# Varying a minibinder against a Thioclava globin

The target is a globin domain-containing protein from Thioclava.

Target sequence: MTITEPLLPAERAARVKASAARLDFEDPSLFRDAFARLFAVHPELDQVLPNSEGGQQLKYAAMMEVILSTLDPPEEQELELPGLGQMHVLFGAEPDYYTWLSEAVIAGLAAKLGDHWTPELAADWAELFSLVSAQMMAGAAALEDQL

Starting binder: SKKEKREKIENIILKVKKELKKPMDEEELKKAKKIVQDQAKILIDLISDPNNTEEDKKENKKLAHLVYDVFLLIKLLIRRKRKEKREKKKNQ

Folding the sequences together gives this model.
Amino acid sequence: MTITEPLLPAERAARVKASAARLDFEDPSLFRDAFARLFAVHPELDQVLPNSEGGQQLKYAAMMEVILSTLDPPEEQELELPGLGQMHVLFGAEPDYYTWLSEAVIAGLAAKLGDHWTPELAADWAELFSLVSAQMMAGAAALEDQL
Amino acid sequence: SKKEKREKIENIILKVKKELKKPMDEEELKKAKKIVQDQAKILIDLISDPNNTEEDKKENKKLAHLVYDVFLLIKLLIRRKRKEKREKKKNQ
């Protein structure tokens, strides 16, 4: 499956990109508290996700770059979301995990952006994560059919 | 054998990881990304084997973490290269 258009309409994509430009995704503090709470509630995720040794924040930054790239013109997009979803099967990813992770990431964004975090921006980020997750889960489902 | 396939994947990924320690332009990084993506597809096939033993599952998971980590590092490096290019244009 190939993405043929940016995942969000131009106005929504512009707001997301503008908000992302205010952030340093390599900043260790960006998601620290939100993910600590996530793993406290869902400790099974700690066993599934890549551990935090030495490179955890770089992994989060890289994943955010992948997600944001879905807002770029198709000729600049190099990631196939269904294939990434199939790769996450390696870690035992389940549909609920995508929802829980999305909520934690959004909480971290909200905390860092402060007064810049509006209900409209929140809806834009939530829609983006929903669309990304749906395409990744479609790839995971196709792998399960092959078993 | 499945062990031999895992070893081949691991050797290729470790070679890419070593090359990433040197400066690479965006096109070289894209080529490295493609290599890693191809190895990930092979690994997915290994994971999908219904006859995997518990040892196979353990070894597949360790290799999956390595492959995934290198993939994500390449994506980060590409982002950094694009930022550098934009900053140079602003300074001209």
């Amino acid at each position: 499956m190939t993405i043929t258009e940016p995942l969000l309409p131009a106005e929504r994509a512009a707001r997301v990109k503008a908000s992302a430009a205010r952030l340093d995704f390599e900043d260790p503090s960006l998601f620290r508290d939100a993910f600590a709470r996530l793993f406290a509630v869902h400790p099974e995720l700690d066993q599934v996700l890549p551990n935090s040794e030495g490179g955890q924040q770089l992994k989060y930054a890289a994943m955010m770059e992948v997600i944001l790239s879905t807002l770029d013109p198709p000729e600049e997009q190099e990631l196939e979301l269904p294939g990434l979803g199939q790769m996450h099967v390696l870690f035992g990813a389940e549909p609920d995990y995508y929802t829980w992770l999305s909520e934690a990431v959004i909480a971290g964004l909200a905390a860092k952006l402060g007064d810049h975090w509006t209900p409209e921006l929140a809806a834009d980020w939530a829609e983006l994560f929903s669309l990304v997750s749906a395409q990744m889960m479609a790839g995971a489902a196709a792998l399960e059919d092959q078993l | 054998s499945k062990k031999e396939k895992r070893e081949k994947i691991e050797n290729i990924i470790l070679k890419v990881k070593k090359e990433l320690k040197k400066p690479m332009d965006e096109e070289e990084l894209k080529k490295a990304k493609k290599i890693v993506q191809d190895q990930a597809k092979i690994l997915i096939d290994l994971i999908s084997d219904p006859n995997n033993t518990e040892e196979d599952k353990k070894e597949n998971k360790k290799l999956a973490h390595l492959v995934y980590d290198v993939f994500l590092l390449i994506k980060l490096l590409i982002r950094r290269k694009r930022k550098e290019k934009r900053e140079k244009k602003k300074n001209q």

Every structure and outcome here is a computational prediction, and none has been measured in the lab.

## Round 1: D45K

D45K, in the binder's second helix, outperforms the starting design in silico and becomes the current lead. The start cannot be placed reliably on the target, whereas this variant can. Its Lys45 only grazes target Leu147, so direct contact explains little. One possibility is that a positive charge suits the target's acidic C-terminal end better than a negative one.

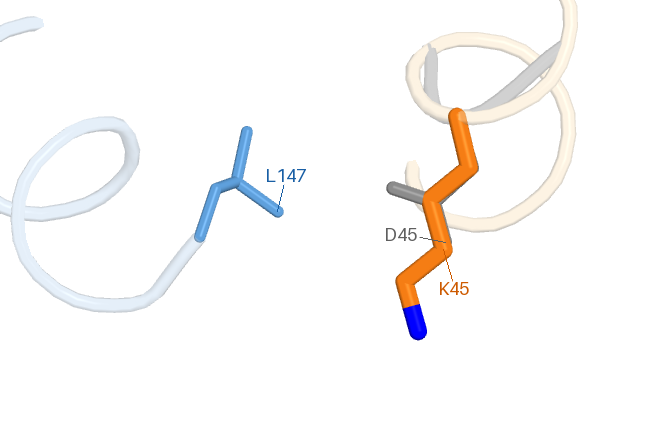
D45K beside target Leu147, with the old binder laid onto the new pose, the old side chain in gray, the new one in orange and the target in blue. Only one of the repeated predictions is pictured each time, with dashes for its possible hydrogen bonds; the discussion ignores those that don't recur across predictions.

## Round 2: I44L/H65N/E87K

Together, I44L/H65N/E87K roughly match the current lead in silico and are not kept. In helix 2, Leu44 retains isoleucine's contacts with target Val89 and Leu90 and adds Leu143 and Leu147. In helix 3, Asn65 adds a hydrogen bond to the backbone of target Asn51, while E87K removes a negative charge near target Glu76. The individual effects may be small or may cancel.

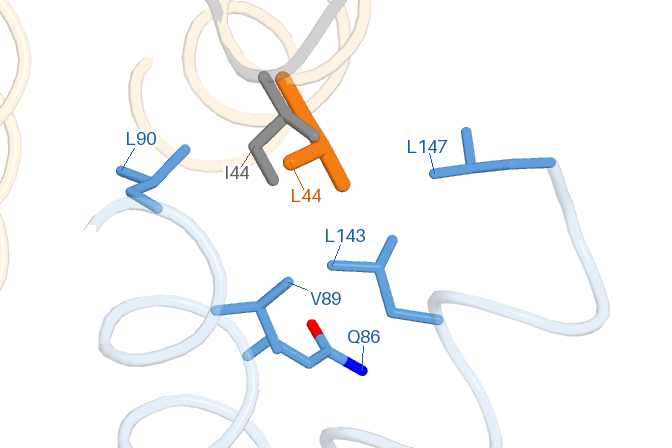
I44L with target Val89, Leu90, Leu143 and Leu147.

## Round 3: F71M

With F71M in helix 3, the binder underperforms the current lead in silico. Phe71 rests against target Leu84 and Met87, and the methionine variant has no dependable placement. Both side chains are nonpolar, so hydrophobicity alone seems insufficient here.

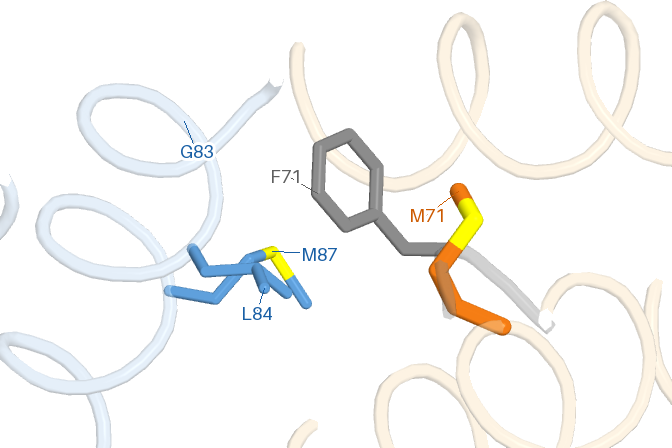
F71M with target Gly83, Leu84 and Met87.

## Round 4: I44K

I44K underperforms in silico, so the current lead stands. Binder Ile44 lies against target Val89 and Leu90; lysine keeps Val89 and reaches Leu147, but loses Leu90. A charged side chain is probably a poor cover for this nonpolar patch.

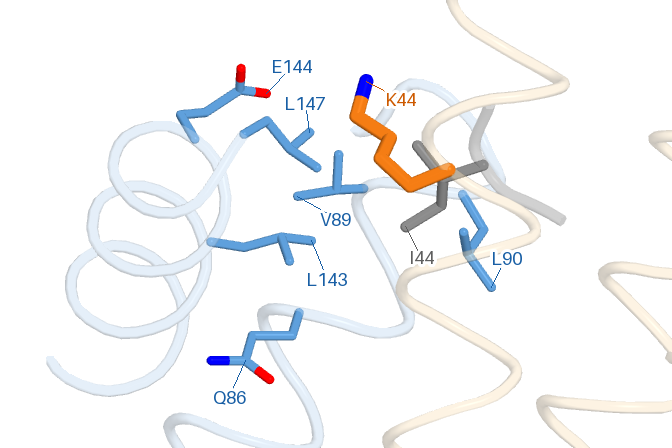
I44K near target Val89, Leu90 and Leu147.

## Round 5: Q37Y

The helix 2 change Q37Y comes out about level with the current lead in silico and is set aside. Gln37 only brushes target Glu80 and Gly83, while tyrosine forms a hydrogen bond with target Gln86. Elsewhere, binder Arg82 loses its packing against target Gln77, which may offset any gain.

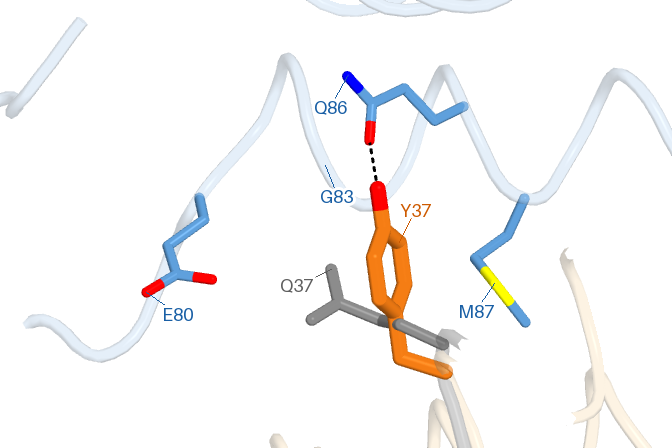
Q37Y with target Glu80, Gly83 and Gln86.

## Round 6: D69S

D69S, in helix 3, underperforms the current lead in silico. Binder Asp69 forms a salt bridge with target Lys59, and with serine the complex no longer has a reliable arrangement. A short, neutral side chain cannot replace that charge pair, which likely helps position the helix.

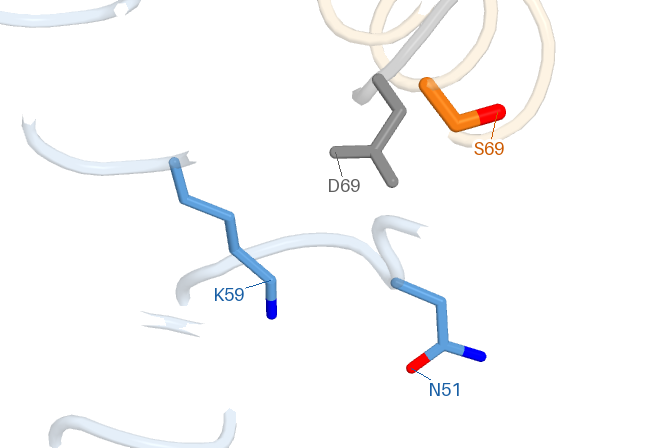
D69S beside target Asn51 and Lys59.

## Round 7: R82N

Farther along helix 3, R82N underperforms the current lead in silico. Arg82 stretches along the target loop from Glu76 to Glu78, with a hydrogen bond to the Gln77 backbone and a salt bridge to Glu78. Asparagine hardly reaches Glu78, and binder Lys33 also loses its salt bridge to that residue. This acidic loop appears to favor length and positive charge.

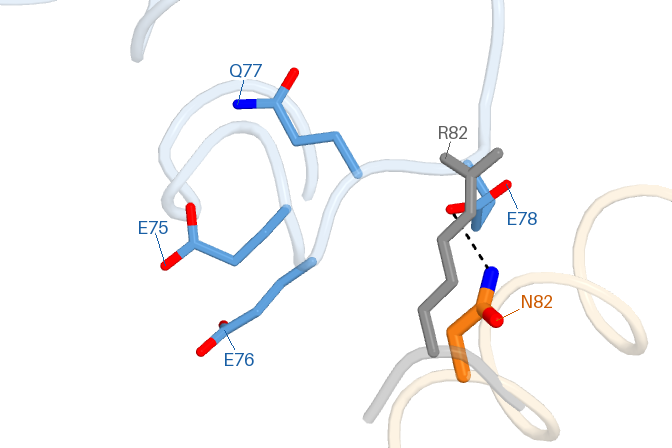
R82N along target Glu76, Gln77 and Glu78.

## Round 8: F71V

F71V underperforms the current lead in silico by a wide margin. The ring that met target Leu84 and Met87 is gone, and the binder's placement becomes uncertain. Valine branches close to the backbone and may fit this part of the helix badly, though there are no reliable contacts to confirm that.

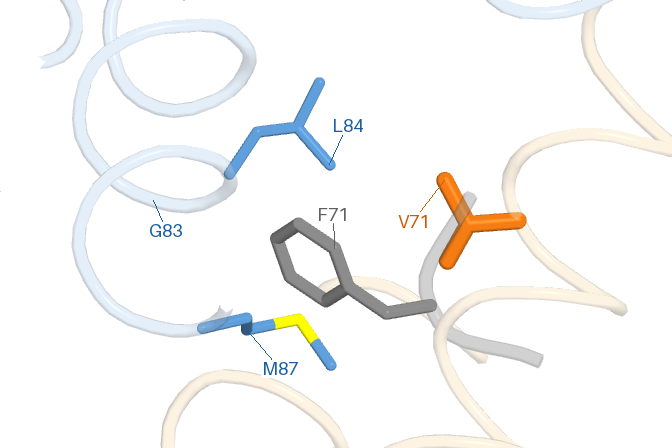
F71V with target Gly83, Leu84 and Met87.

## Round 9: R79L

In silico, the helix 3 change R79L outperforms the current lead and is carried forward. Arg79 forms salt bridges with target Glu65 and Asp72 and touches Ser69. Leucine gives up the bridges, keeps Ser69 and adds target Val66, suggesting that nonpolar packing is worth more here than charge pairing.

Nearby, binder Lys75 gains contacts with target Glu80 and Leu84, while binder Ile78 and Arg82 lose packing against target Glu78 and Gln77, respectively.

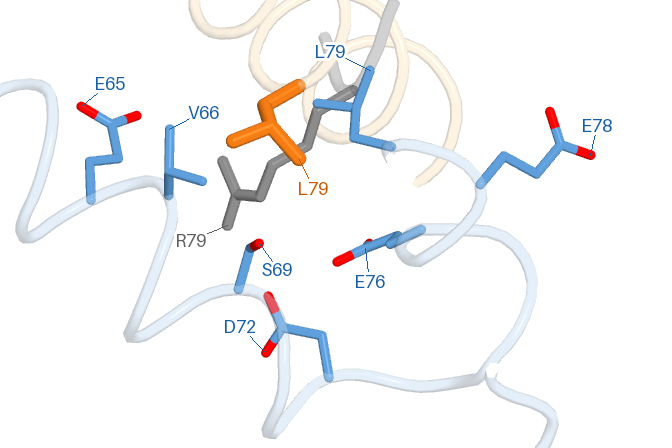
R79L among target Glu65, Val66, Ser69 and Asp72.

## Round 10: A64M

The variant carrying A64M heavily underperforms the current lead in silico. Ala64, in helix 3, tucks against target Leu90 and Phe91, and with methionine no trustworthy pose emerges. The likely reason is crowding, since a space that suits a methyl group may not admit a long side chain.

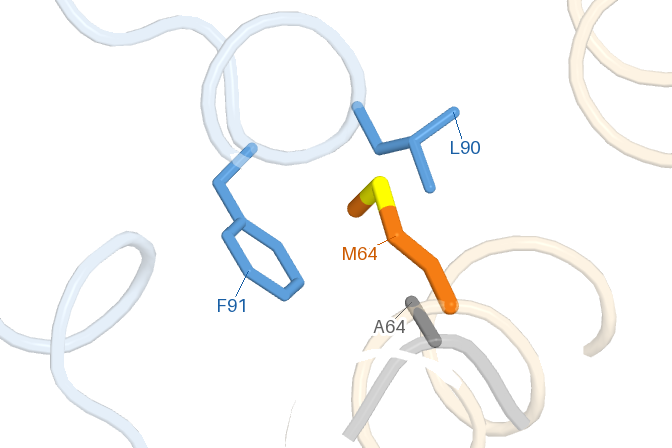
A64M against target Leu90 and Phe91.

## Round 11: I44L

On its own, I44L underperforms the current lead in silico. Leucine keeps target Val89 and Leu90 and adds Leu143, but binder Lys75 loses its hydrogen bond to the backbone of target Glu80. Isoleucine's shape may seat the binder better in this design. The level result in round 2 involved other changes and an earlier lead, either of which could mask a cost.

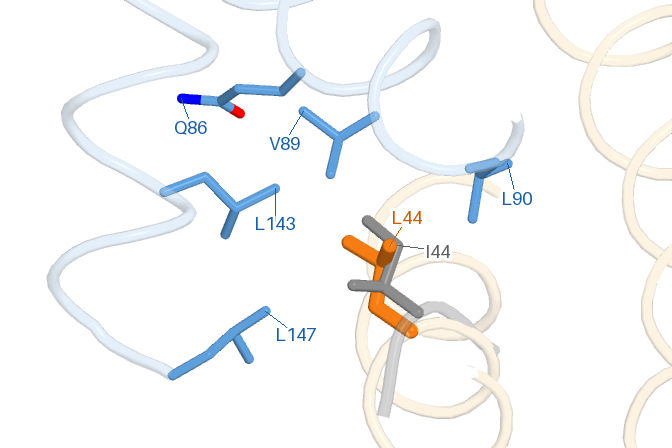
I44L with target Val89, Leu90 and Leu143.

## Round 12: K75A

K75A outperforms in silico, and this variant takes over as the current lead. Lys75, in helix 3, bonds to the backbone of target Glu80 and leans on Leu84; alanine simply touches Glu80. Binder Leu72 now reaches target Met63 and Leu84, and binder Leu79 reaches Glu80, although binder Tyr68 loses Leu84. A small, helix-friendly residue may let its neighbors settle more closely.

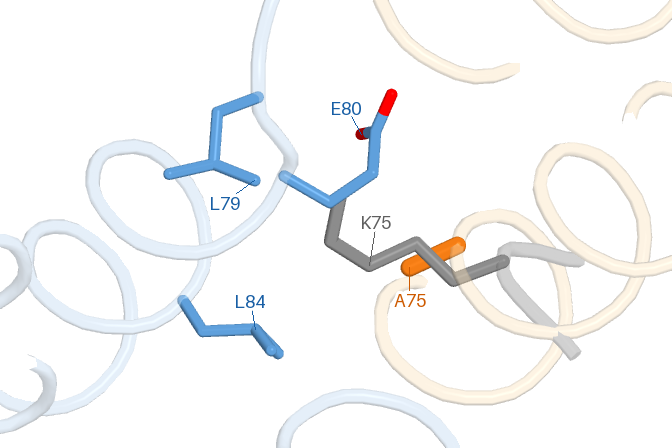
K75A near target Glu80 and Leu84.

## Round 13: H65N

H65N alone makes little difference in silico, leaving the current lead in place. Binder His65 contacts target Pro50 and Phe91. Asparagine keeps Phe91 and trades Pro50 for Asn51, with a hydrogen bond to its backbone. Binder Tyr68 picks up Pro50, so the exchange looks about even.

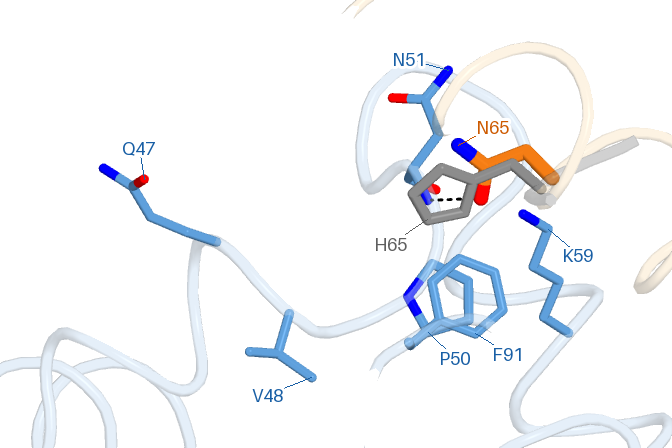
H65N with target Pro50, Asn51 and Phe91.

## Round 14: S48R

With S48R in helix 2, the binder outperforms the current lead in silico, and the change is kept. Ser48 has no lasting contact with the target, whereas arginine forms a salt bridge with target Glu144. Its reach and charge plausibly account for the gain. Binder His65 also gains a hydrogen bond to the backbone of target Asn51, and binder Tyr68 meets target Pro50.

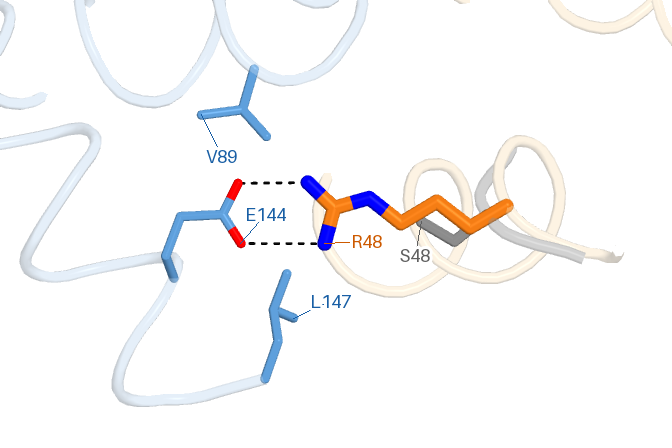
S48R near target Val89, Glu144 and Leu147.

## Round 15: R86W

R86W, late in helix 3, is about on par with the current lead in silico and is not adopted. Arginine's salt bridge to target Asp72 gives way to tryptophan packing against target Pro74. Contacts elsewhere both appear and disappear. Aromatic rings often sit well on proline, which may compensate for the lost charge pair.

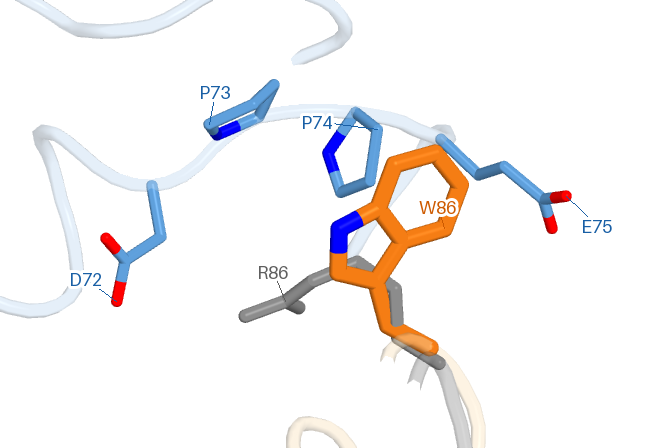
R86W beside target Asp72, Pro73 and Pro74.

## Round 16: V67L

In silico, V67L roughly ties with the current lead, so helix 3 keeps Val67. Either side chain contacts target Leu90. Binder Ala40 and Ile44 gain contacts while His65, Tyr68 and Leu76 lose some, so the extra carbon seems to redistribute packing without improving it.

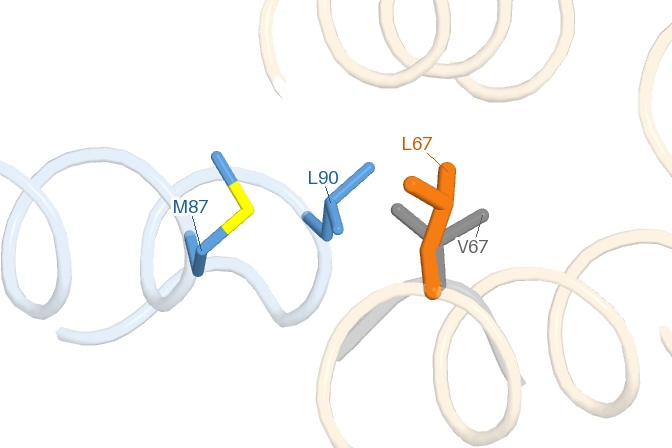
V67L with target Met87 and Leu90.

## Round 17: E7K/F71A/L79V

The combination E7K/F71A/L79V outperforms in silico and becomes the current lead. Binder position 7, in helix 1, has no persistent target contact before or after. Ala71 keeps target Met87 but gives up Gly83 and Leu84, and Val79 keeps target Val66 and Ser69 but loses Glu80. Binder Asp69, Ala75 and Arg80 gain packing against target Lys59, Leu84 and Glu65, respectively, while binder Gln37 and His65 lose hydrogen bonds.

Smaller side chains may let helix 3 sit closer, but no single change can take the credit. Despite rounds 3 and 8, position 71 does not need an aromatic ring in this setting.

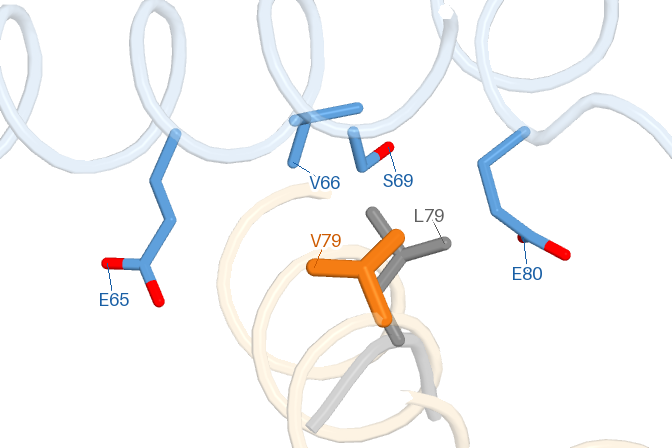
L79V with target Glu65, Val66, Ser69 and Glu80.

## Round 18: H65D

H65D performs much like the current lead in silico and is not retained. Binder His65 contacts target Pro50 and Phe91, whereas aspartate touches target Asn51 and bonds to its backbone. Binder Lys61 takes up Phe91, perhaps making this another even exchange.

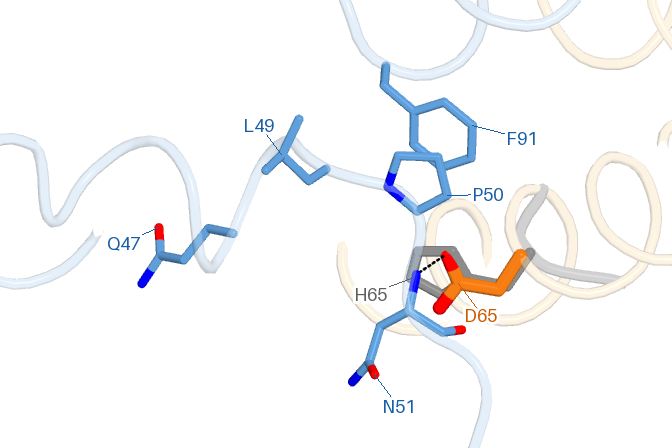
H65D near target Pro50, Asn51 and Phe91.

## The best design overall

The round 17 design ranks highest and far outperforms the start in silico, with a confidently predicted interface. Relative to the start, it carries E7K/D45K/S48R/F71A/K75A/R79V.

Final binder: SKKEKRKKIENIILKVKKELKKPMDEEELKKAKKIVQDQAKILIKLIRDPNNTEEDKKENKKLAHLVYDVALLIALLIVRKRKEKREKKKNQ

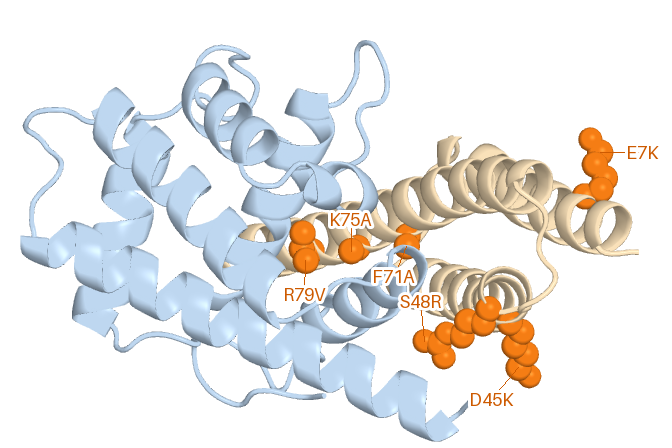
The final complex, with the target in pale blue, the binder in pale orange and side chains that differ from the start as orange spheres.

## What this target wants from a binder

The predictions favor a closely fitted nonpolar center built from binder helices 2 and 3. Binder Leu43, Ile44, Ile47, Ala64 and Val67 gather around target Leu90. Binder Tyr68 meets target Met87, His88 and Phe91, and binder Leu72 meets target Lys59, Ala62 and Met63. Among the binder variants tried, the preferences are isoleucine at 44, alanine at 64 and 75, and leucine or valine at 79. Alanine at 71 is supported only in combination with other changes.

Around that center, the predictions favor complementary charges: binder Asp69 for target Lys59, Arg48 for target Glu144, and Arg82 for the acidic stretch around target Glu78 and Glu80. Lysine is also preferred to aspartate at binder position 45. Binder positions 37, 65, 67 and 86 tolerate the alternatives tried without clear benefit.

For predicted binding, avoid methionine at binder position 64, valine or methionine at 71, lysine or leucine at 44, and short neutral residues at 69 and 82. An added hydrogen bond or a larger side chain does not by itself make a better design in these predictions.